Designing a minibinder against a bacterial BrnT family toxin

A tryptophan on a helix, flanked by lysines and a histidine, is the landmark of this site on the target, a bacterial BrnT family toxin. Nearby strands present hydrophobic side chains. All structures and binding effects here were computed, and none was tested by experiment.

Target sequence: MRIVDIIWRPEIIDKLSWKHGVTAEEVDQVLFGHPLFRKVQKGQIPGENVYAAFGRTESGRYLTVFFIYKQSREALVLTARDMDSSERKAYERR

Starting binder, 85 residues: MKKKPKVSVKYEGNNIIFVYTDEKGNKYVLDYQKYLKNPELVSDEIIELARKIAKQLLKQGQPVYAMMVQDNLDMILEKAKKLKQ

Co-folded model of the target and the binder:
């Protein structure tokens, strides 16, 4: 999977900061680094499914980023949070 | 015959809108942008609708959308709380 850009809605940036303590910069670092991608949910539009990206920020933080992978190869970020313990174990064993 | 409730998802550009259809076929729309822009419109009915939508999305195998609805509800409740201060 190749992501050419991130579609940011301003309210998502605010929500990530307020609710999860996650910055847009940290999401950028995960999505454009070397994450593990998994399809986690069917989308409403064929070919635009919901994915998770499991990755680490430059500071070493373990994040899960949820996004719609659009037909344009852009990621529409829905939410992000710290990995839970099972996600971290799966990521470490990749 | 009994109909099952359903949540459907609509896209308006990059805005994601949730529509709850009840057992009688009545449709209820949750547009998060409306309540972000107009937090004074937040009501107990909208709160209940959001909770029904999140629960139904989990039943439909759409947990990421359920998480979005729960997070969005928390955000609009915080904005509505600030209007009363």
């Amino acid at each position: 999977m190749r992501i050419v850009d991130i579609i940011w809605r301003p309210e998502i940036i605010d929500k990530l900061s307020w609710k999860h303590g996650v910055t847009a910069e940290e999401v950028d670092q995960v999505l454009f680094g070397h994450p593990l991608f998994r399809k986690v949910q069917k989308g409403q539009i064929p070919g635009e499914n919901v994915y998770a990206a499991f990755g680490r920020t430059e500071s070493g933080r373990y994040l899960t980023v949820f996004f719609i992978y659009k037909q344009s190869r852009e990621a529409l970020v829905l939410t992000a949070r710290d990995m839970d313990s099972s996600e971290r174990k799966a990521y470490e064993r990749r | 015959m009994k109909k099952k409730p359903k949540v459907s998802v609509k896209y308006e550009g990059n805005n994601i809108i949730f529509v709850y259809t009840d057992e009688k076929g009545n449709k209820y729309v949750l547009d998060y942008q409306k309540y972000l822009k107009n937090p004074e419109l937040v009501s107990d009915e909208i709160i209940e609708l959001a909770r029904k939508i999140a629960k139904q999305l989990l039943k439909q195998g759409q947990p990421v959308y359920a998480m979005m609805v729960q997070d969005n509800l928390d955000m609009i409740l915080e904005k509505a709380k600030k209007l009363k201060q």

The binder's third helix lay against the target's W18 and reached across its strands, while other binder residues met target R9, E11 and Q44. Each trial mutated the template, meaning the best binder so far, and was compared with it.

Trial 1. Against the template, the variant with E to Q at position 78 tied on predicted affinity. Both side chains rested against target W18 from the third helix, suggesting that this contact did not need a negative charge. The template kept E78.

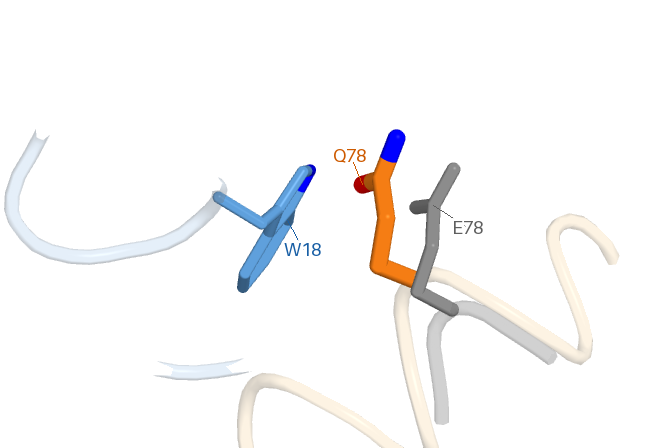
E to Q at position 78 beside target W18, with the old side chain gray, the new one orange and target residues blue. The close-ups each come from a single predicted structure, whose polar contacts are dashed; only those that persist from model to model count as bonds in the text.

Trial 2. Under M to V at position 68, the modeled interface became stronger. In the third helix, methionine had packed against target L78, whereas valine only grazed it in this model, so the contacts did not explain the gain. V68 entered the template.

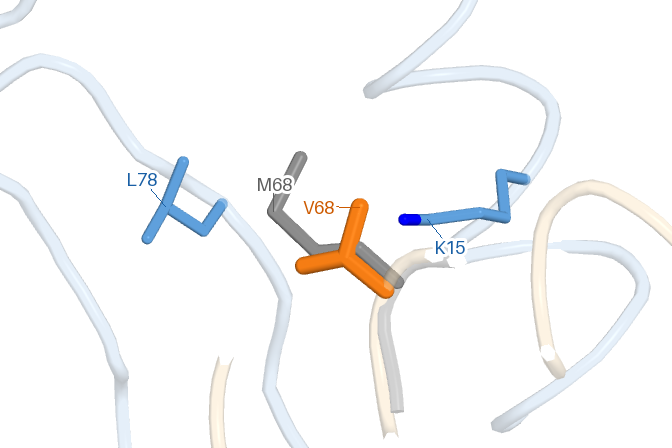
M to V at position 68, with target K15 and L78.

Trial 3. For M to F at position 75, the affinity prediction was an improvement over the template. Methionine had touched target D14 and W18. Phenylalanine added K15, and binder D71 now packed against target H20. A broad, rigid ring may have covered this face of the target helix better. F75 was carried forward.

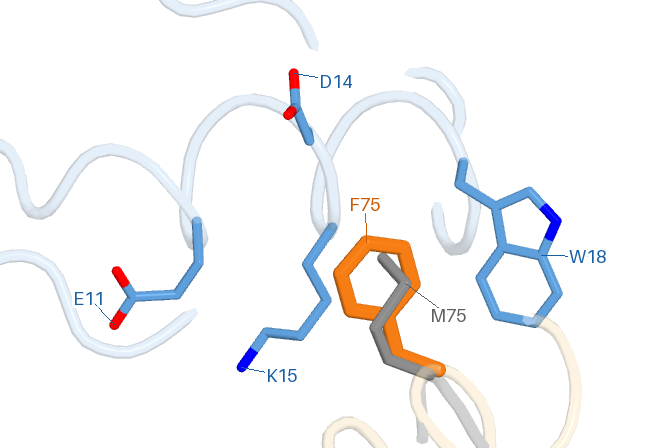
M to F at position 75, with target E11, D14, K15 and W18.

Trial 4. With D to Y at position 71 installed, the design was predicted to be an inferior binder. Aspartate had hydrogen-bonded to target H20 and T79. Tyrosine touched both, along with K15 and K19, but made neither bond. Binder M67 and V68 also lost their packing on target T79 and L78, respectively, perhaps through crowding. D71 stayed.

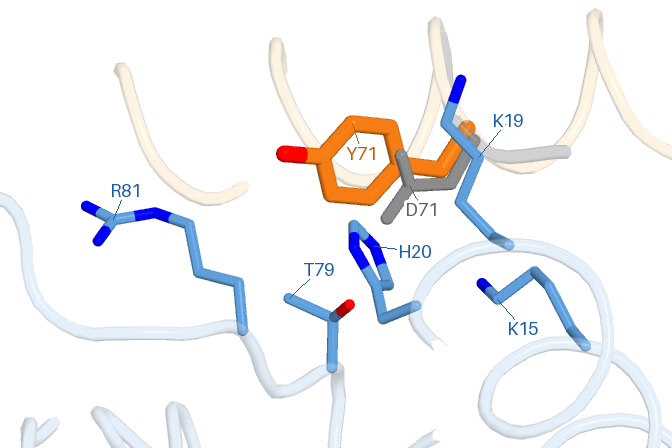
D to Y at position 71, with target K15, K19, H20, T79 and R81.

Trial 5. Calculations indicated that D to H at position 71 disfavored complex formation. Histidine kept the hydrogen bond to target H20 and lay against K15 and K19, but lost the bond to T79. Giving up that bond and a negative charge beside the lysines probably accounted for the decline. The template was unchanged.

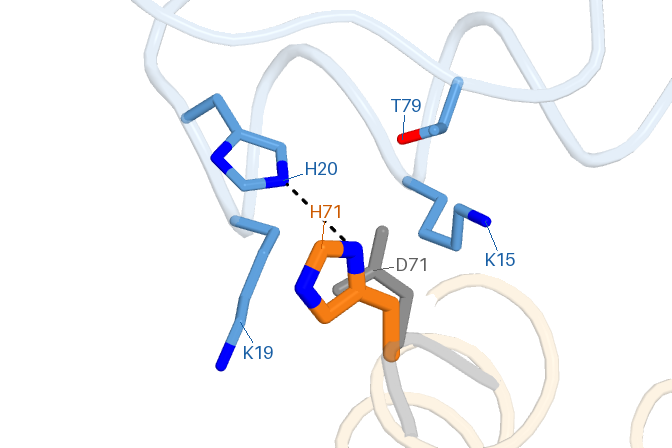
D to H at position 71, with target K15, K19, H20 and T79.

Trial 6. In silico, E to I at position 78 lowered affinity. Isoleucine leaned on target W18 as glutamate had, so the contacts offered no explanation. Its branching near the backbone may have suited this part of the helix poorly. The mutation was dropped.

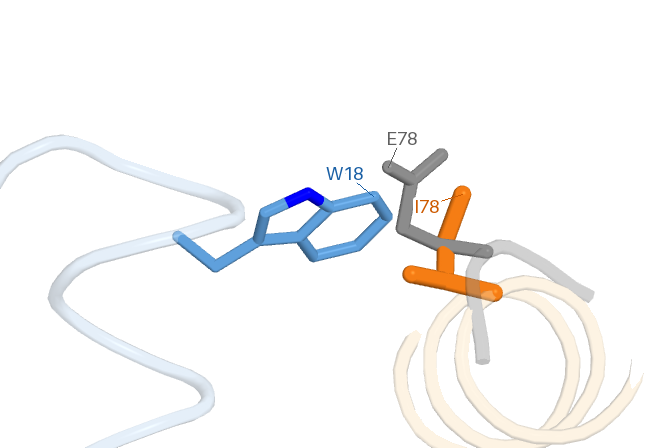
E to I at position 78, with target W18.

Trial 7. The variant with F to Y at position 75 tied with the template on computed affinity. Either ring met target D14, K15 and W18, and the added hydroxyl apparently contributed little. F75 remained.

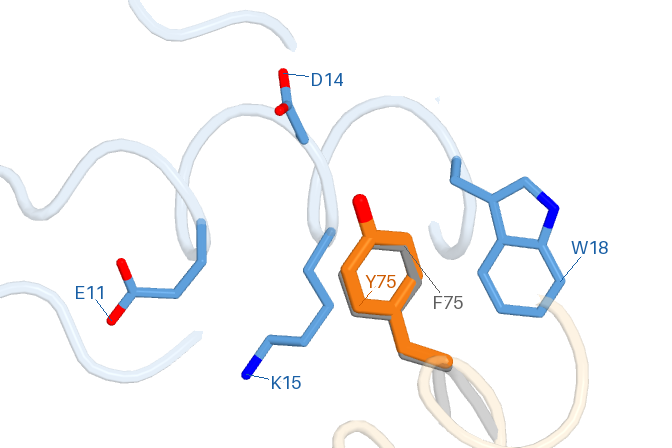
F to Y at position 75, with target E11, D14, K15 and W18.

Trial 8. Under E to V at position 78, the predicted interface became weaker. Contact with target W18 persisted, but binder Y65 lost its packing against target V50, as did binder D71 against target H20. Valine branches like isoleucine, which suggested that this position preferred the flexible reach of glutamate or glutamine. E78 was retained.

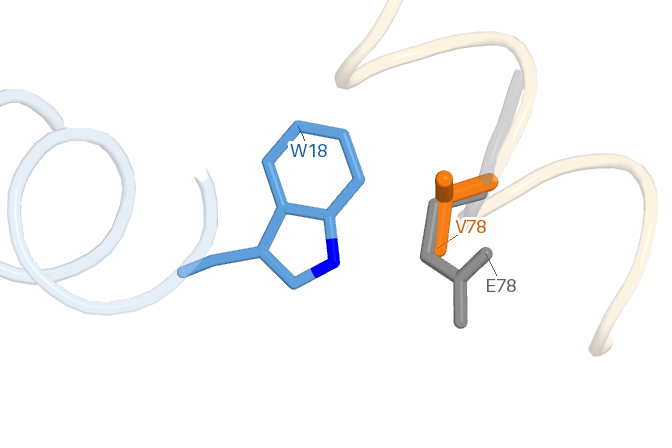
E to V at position 78, with target W18.

Trial 9. For V to N at position 64, the affinity prediction was a large decline from the template. Valine, early in the third helix, had nestled against target V50 and F66 while its backbone hydrogen-bonded to Q41. Asparagine touched V40 and F66 but lost V50 and the backbone bond. Packing also lapsed between binder Y11 and target Q44, and binder D71 and target H20. A polar amide was probably costly on this hydrophobic patch. V64 stayed.

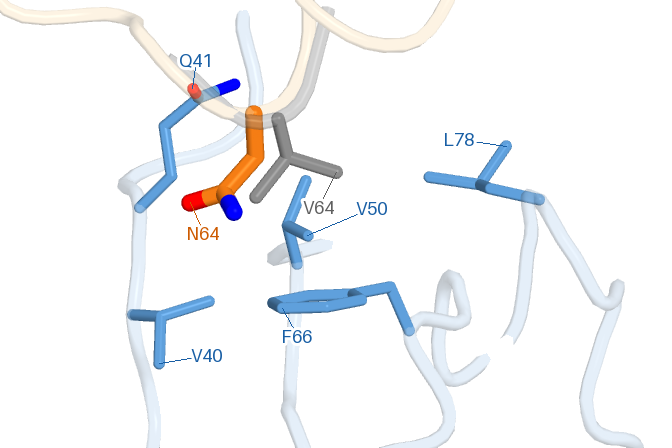
V to N at position 64, with target V40, Q41, V50, F66 and L78.

Trial 10. With M to R at position 67 installed, the design was expected to bind less well. Methionine had lain against target F66 and T79, whereas arginine found no lasting partner. Binder D71 also lost its packing on target H20 and its bond to T79. The charged group seemed a poor substitute for a nonpolar chain, and M67 was kept.

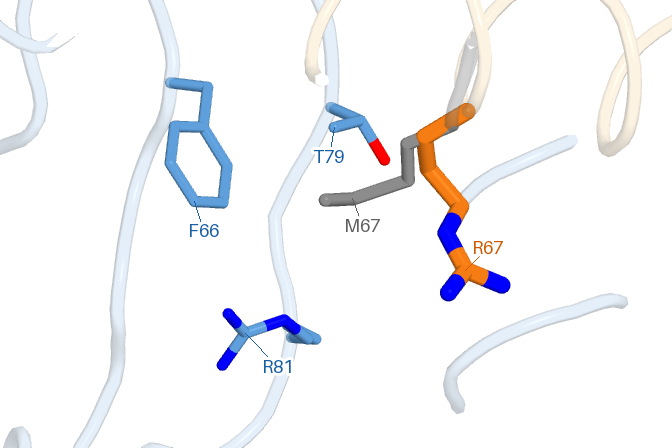
M to R at position 67, with target F66, T79 and R81.

Trial 11. Calculations indicated that Q to L at position 62 was neutral toward complex formation. This loop residue touched target Q41 whether polar or nonpolar, so extra hydrophobicity apparently bought nothing. The template kept Q62.

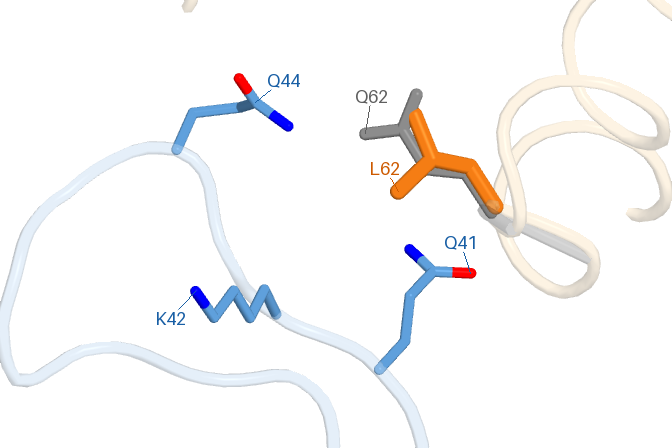
Q to L at position 62, with target Q41, K42 and Q44.

Trial 12. In silico, D to E at position 71 raised affinity. Glutamate preserved the hydrogen bonds to target H20 and T79, added packing against K19 and T79, and formed a salt bridge with K15. The extra methylene probably let the carboxylate reach the lysine without abandoning its other partners. E71 joined the template.

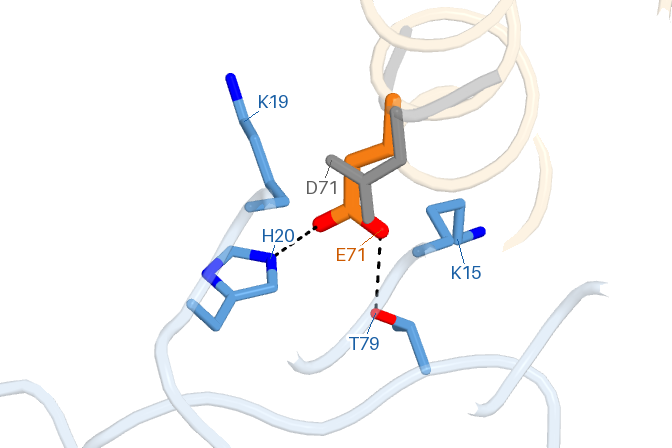
D to E at position 71, with target K15, K19, H20 and T79.

Trial 13. The variant combining I to E at position 16 with Q to K at position 33 beat the template on predicted affinity. On the binder's second strand, isoleucine had only brushed target R9, I68, L76 and L78, while glutamate formed a salt bridge with R9. On the first helix, lysine turned a glancing contact with target E11 into packing and a salt bridge. Binder Y11 and N14 lost some packing. Charge pairing plausibly outweighed that loss, but neither mutation was tested alone. Both were carried forward.

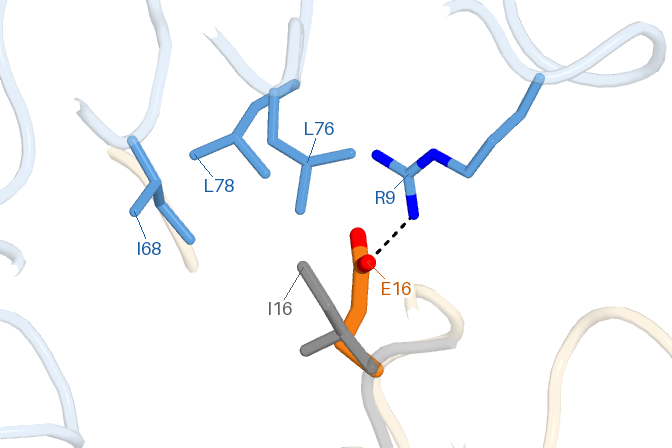
I to E at position 16, with target R9, I68, L76 and L78.

Trial 14. Under V to S at position 68, the modeled interface became much weaker. In this template valine packed against target L78, whereas serine only skimmed L78 and K15. Binder K33 also lost its packing on target E11. Since valine had also outperformed methionine, the position seemed to favor a compact but nonpolar side chain. V68 remained.

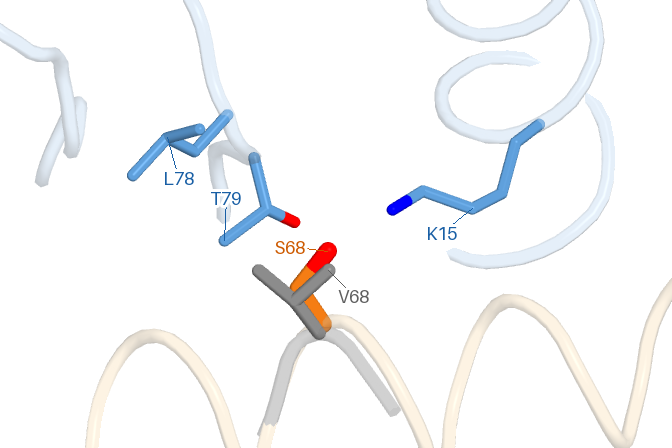
V to S at position 68, with target K15, L78 and T79.

Trial 15. For K to R at position 33, predicted affinity showed no real departure from the template. Lysine's packing and salt bridge with target E11 gave way to no stable contact. The contacts thus did not explain the tie, though it hinted that this bridge was dispensable. K33 stayed.

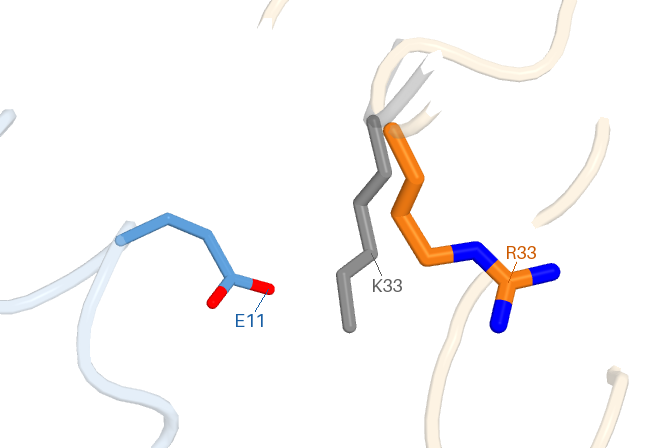
K to R at position 33, with target E11.

Trial 16. With L to F at position 36 and N to G at position 72 installed, the design was predicted to be an equivalent binder. Phenylalanine, on the first helix, met target E11 as leucine had. Glycine, on the third, gave up asparagine's hydrogen bond to target K15, and binder K33, Y65 and V68 also lost contacts. Why these losses cost nothing overall was unclear, and the mutations could have offset each other. Neither was kept.

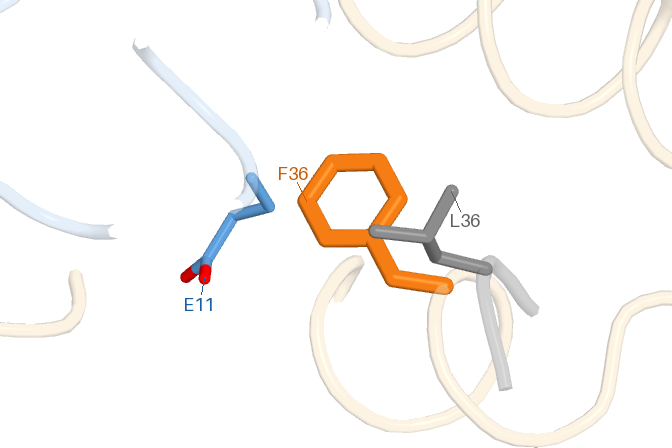
L to F at position 36, with target E11.

The best design overall came from trial 13 and was predicted to bind far better than the start. Its new residues were E16, K33, V68, E71 and F75.

Final binder: MKKKPKVSVKYEGNNEIFVYTDEKGNKYVLDYKKYLKNPELVSDEIIELARKIAKQLLKQGQPVYAMVVQENLDFILEKAKKLKQ

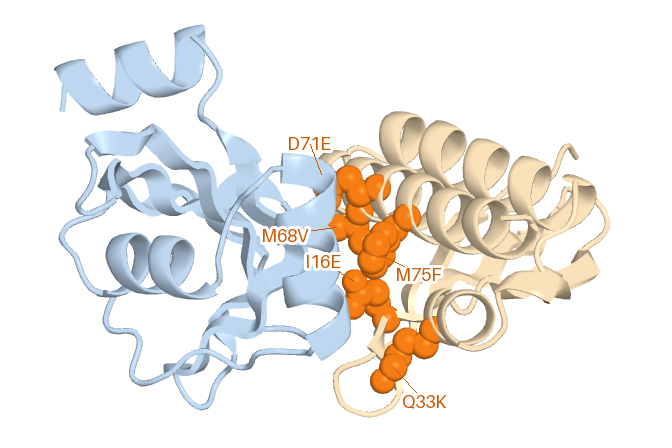
The final complex, with the target pale blue, the binder pale orange and side chains that differ from the start as orange spheres.

The predictions favored a binder whose third helix matched two kinds of target surface. Against the strands, they favored nonpolar side chains: valine at 64 on target V50 and F66, with its backbone bonded to Q41, methionine at 67 on F66 and T79, and compact valine at 68 on L78. Toward the target's helix, they favored glutamate at 71 to reach K15, H20 and nearby T79, an aromatic ring at 75 across D14, K15 and W18, and glutamate or glutamine at 78 beside W18. Elsewhere, an acid at 16 and a base at 33, facing target R9 and E11, were favored as a pair, while loop position 62 accepted glutamine or leucine. The models argued against small polar residues at binder positions 64 and 68 most strongly, and also against arginine at 67, rings at 71, and isoleucine or valine at 78.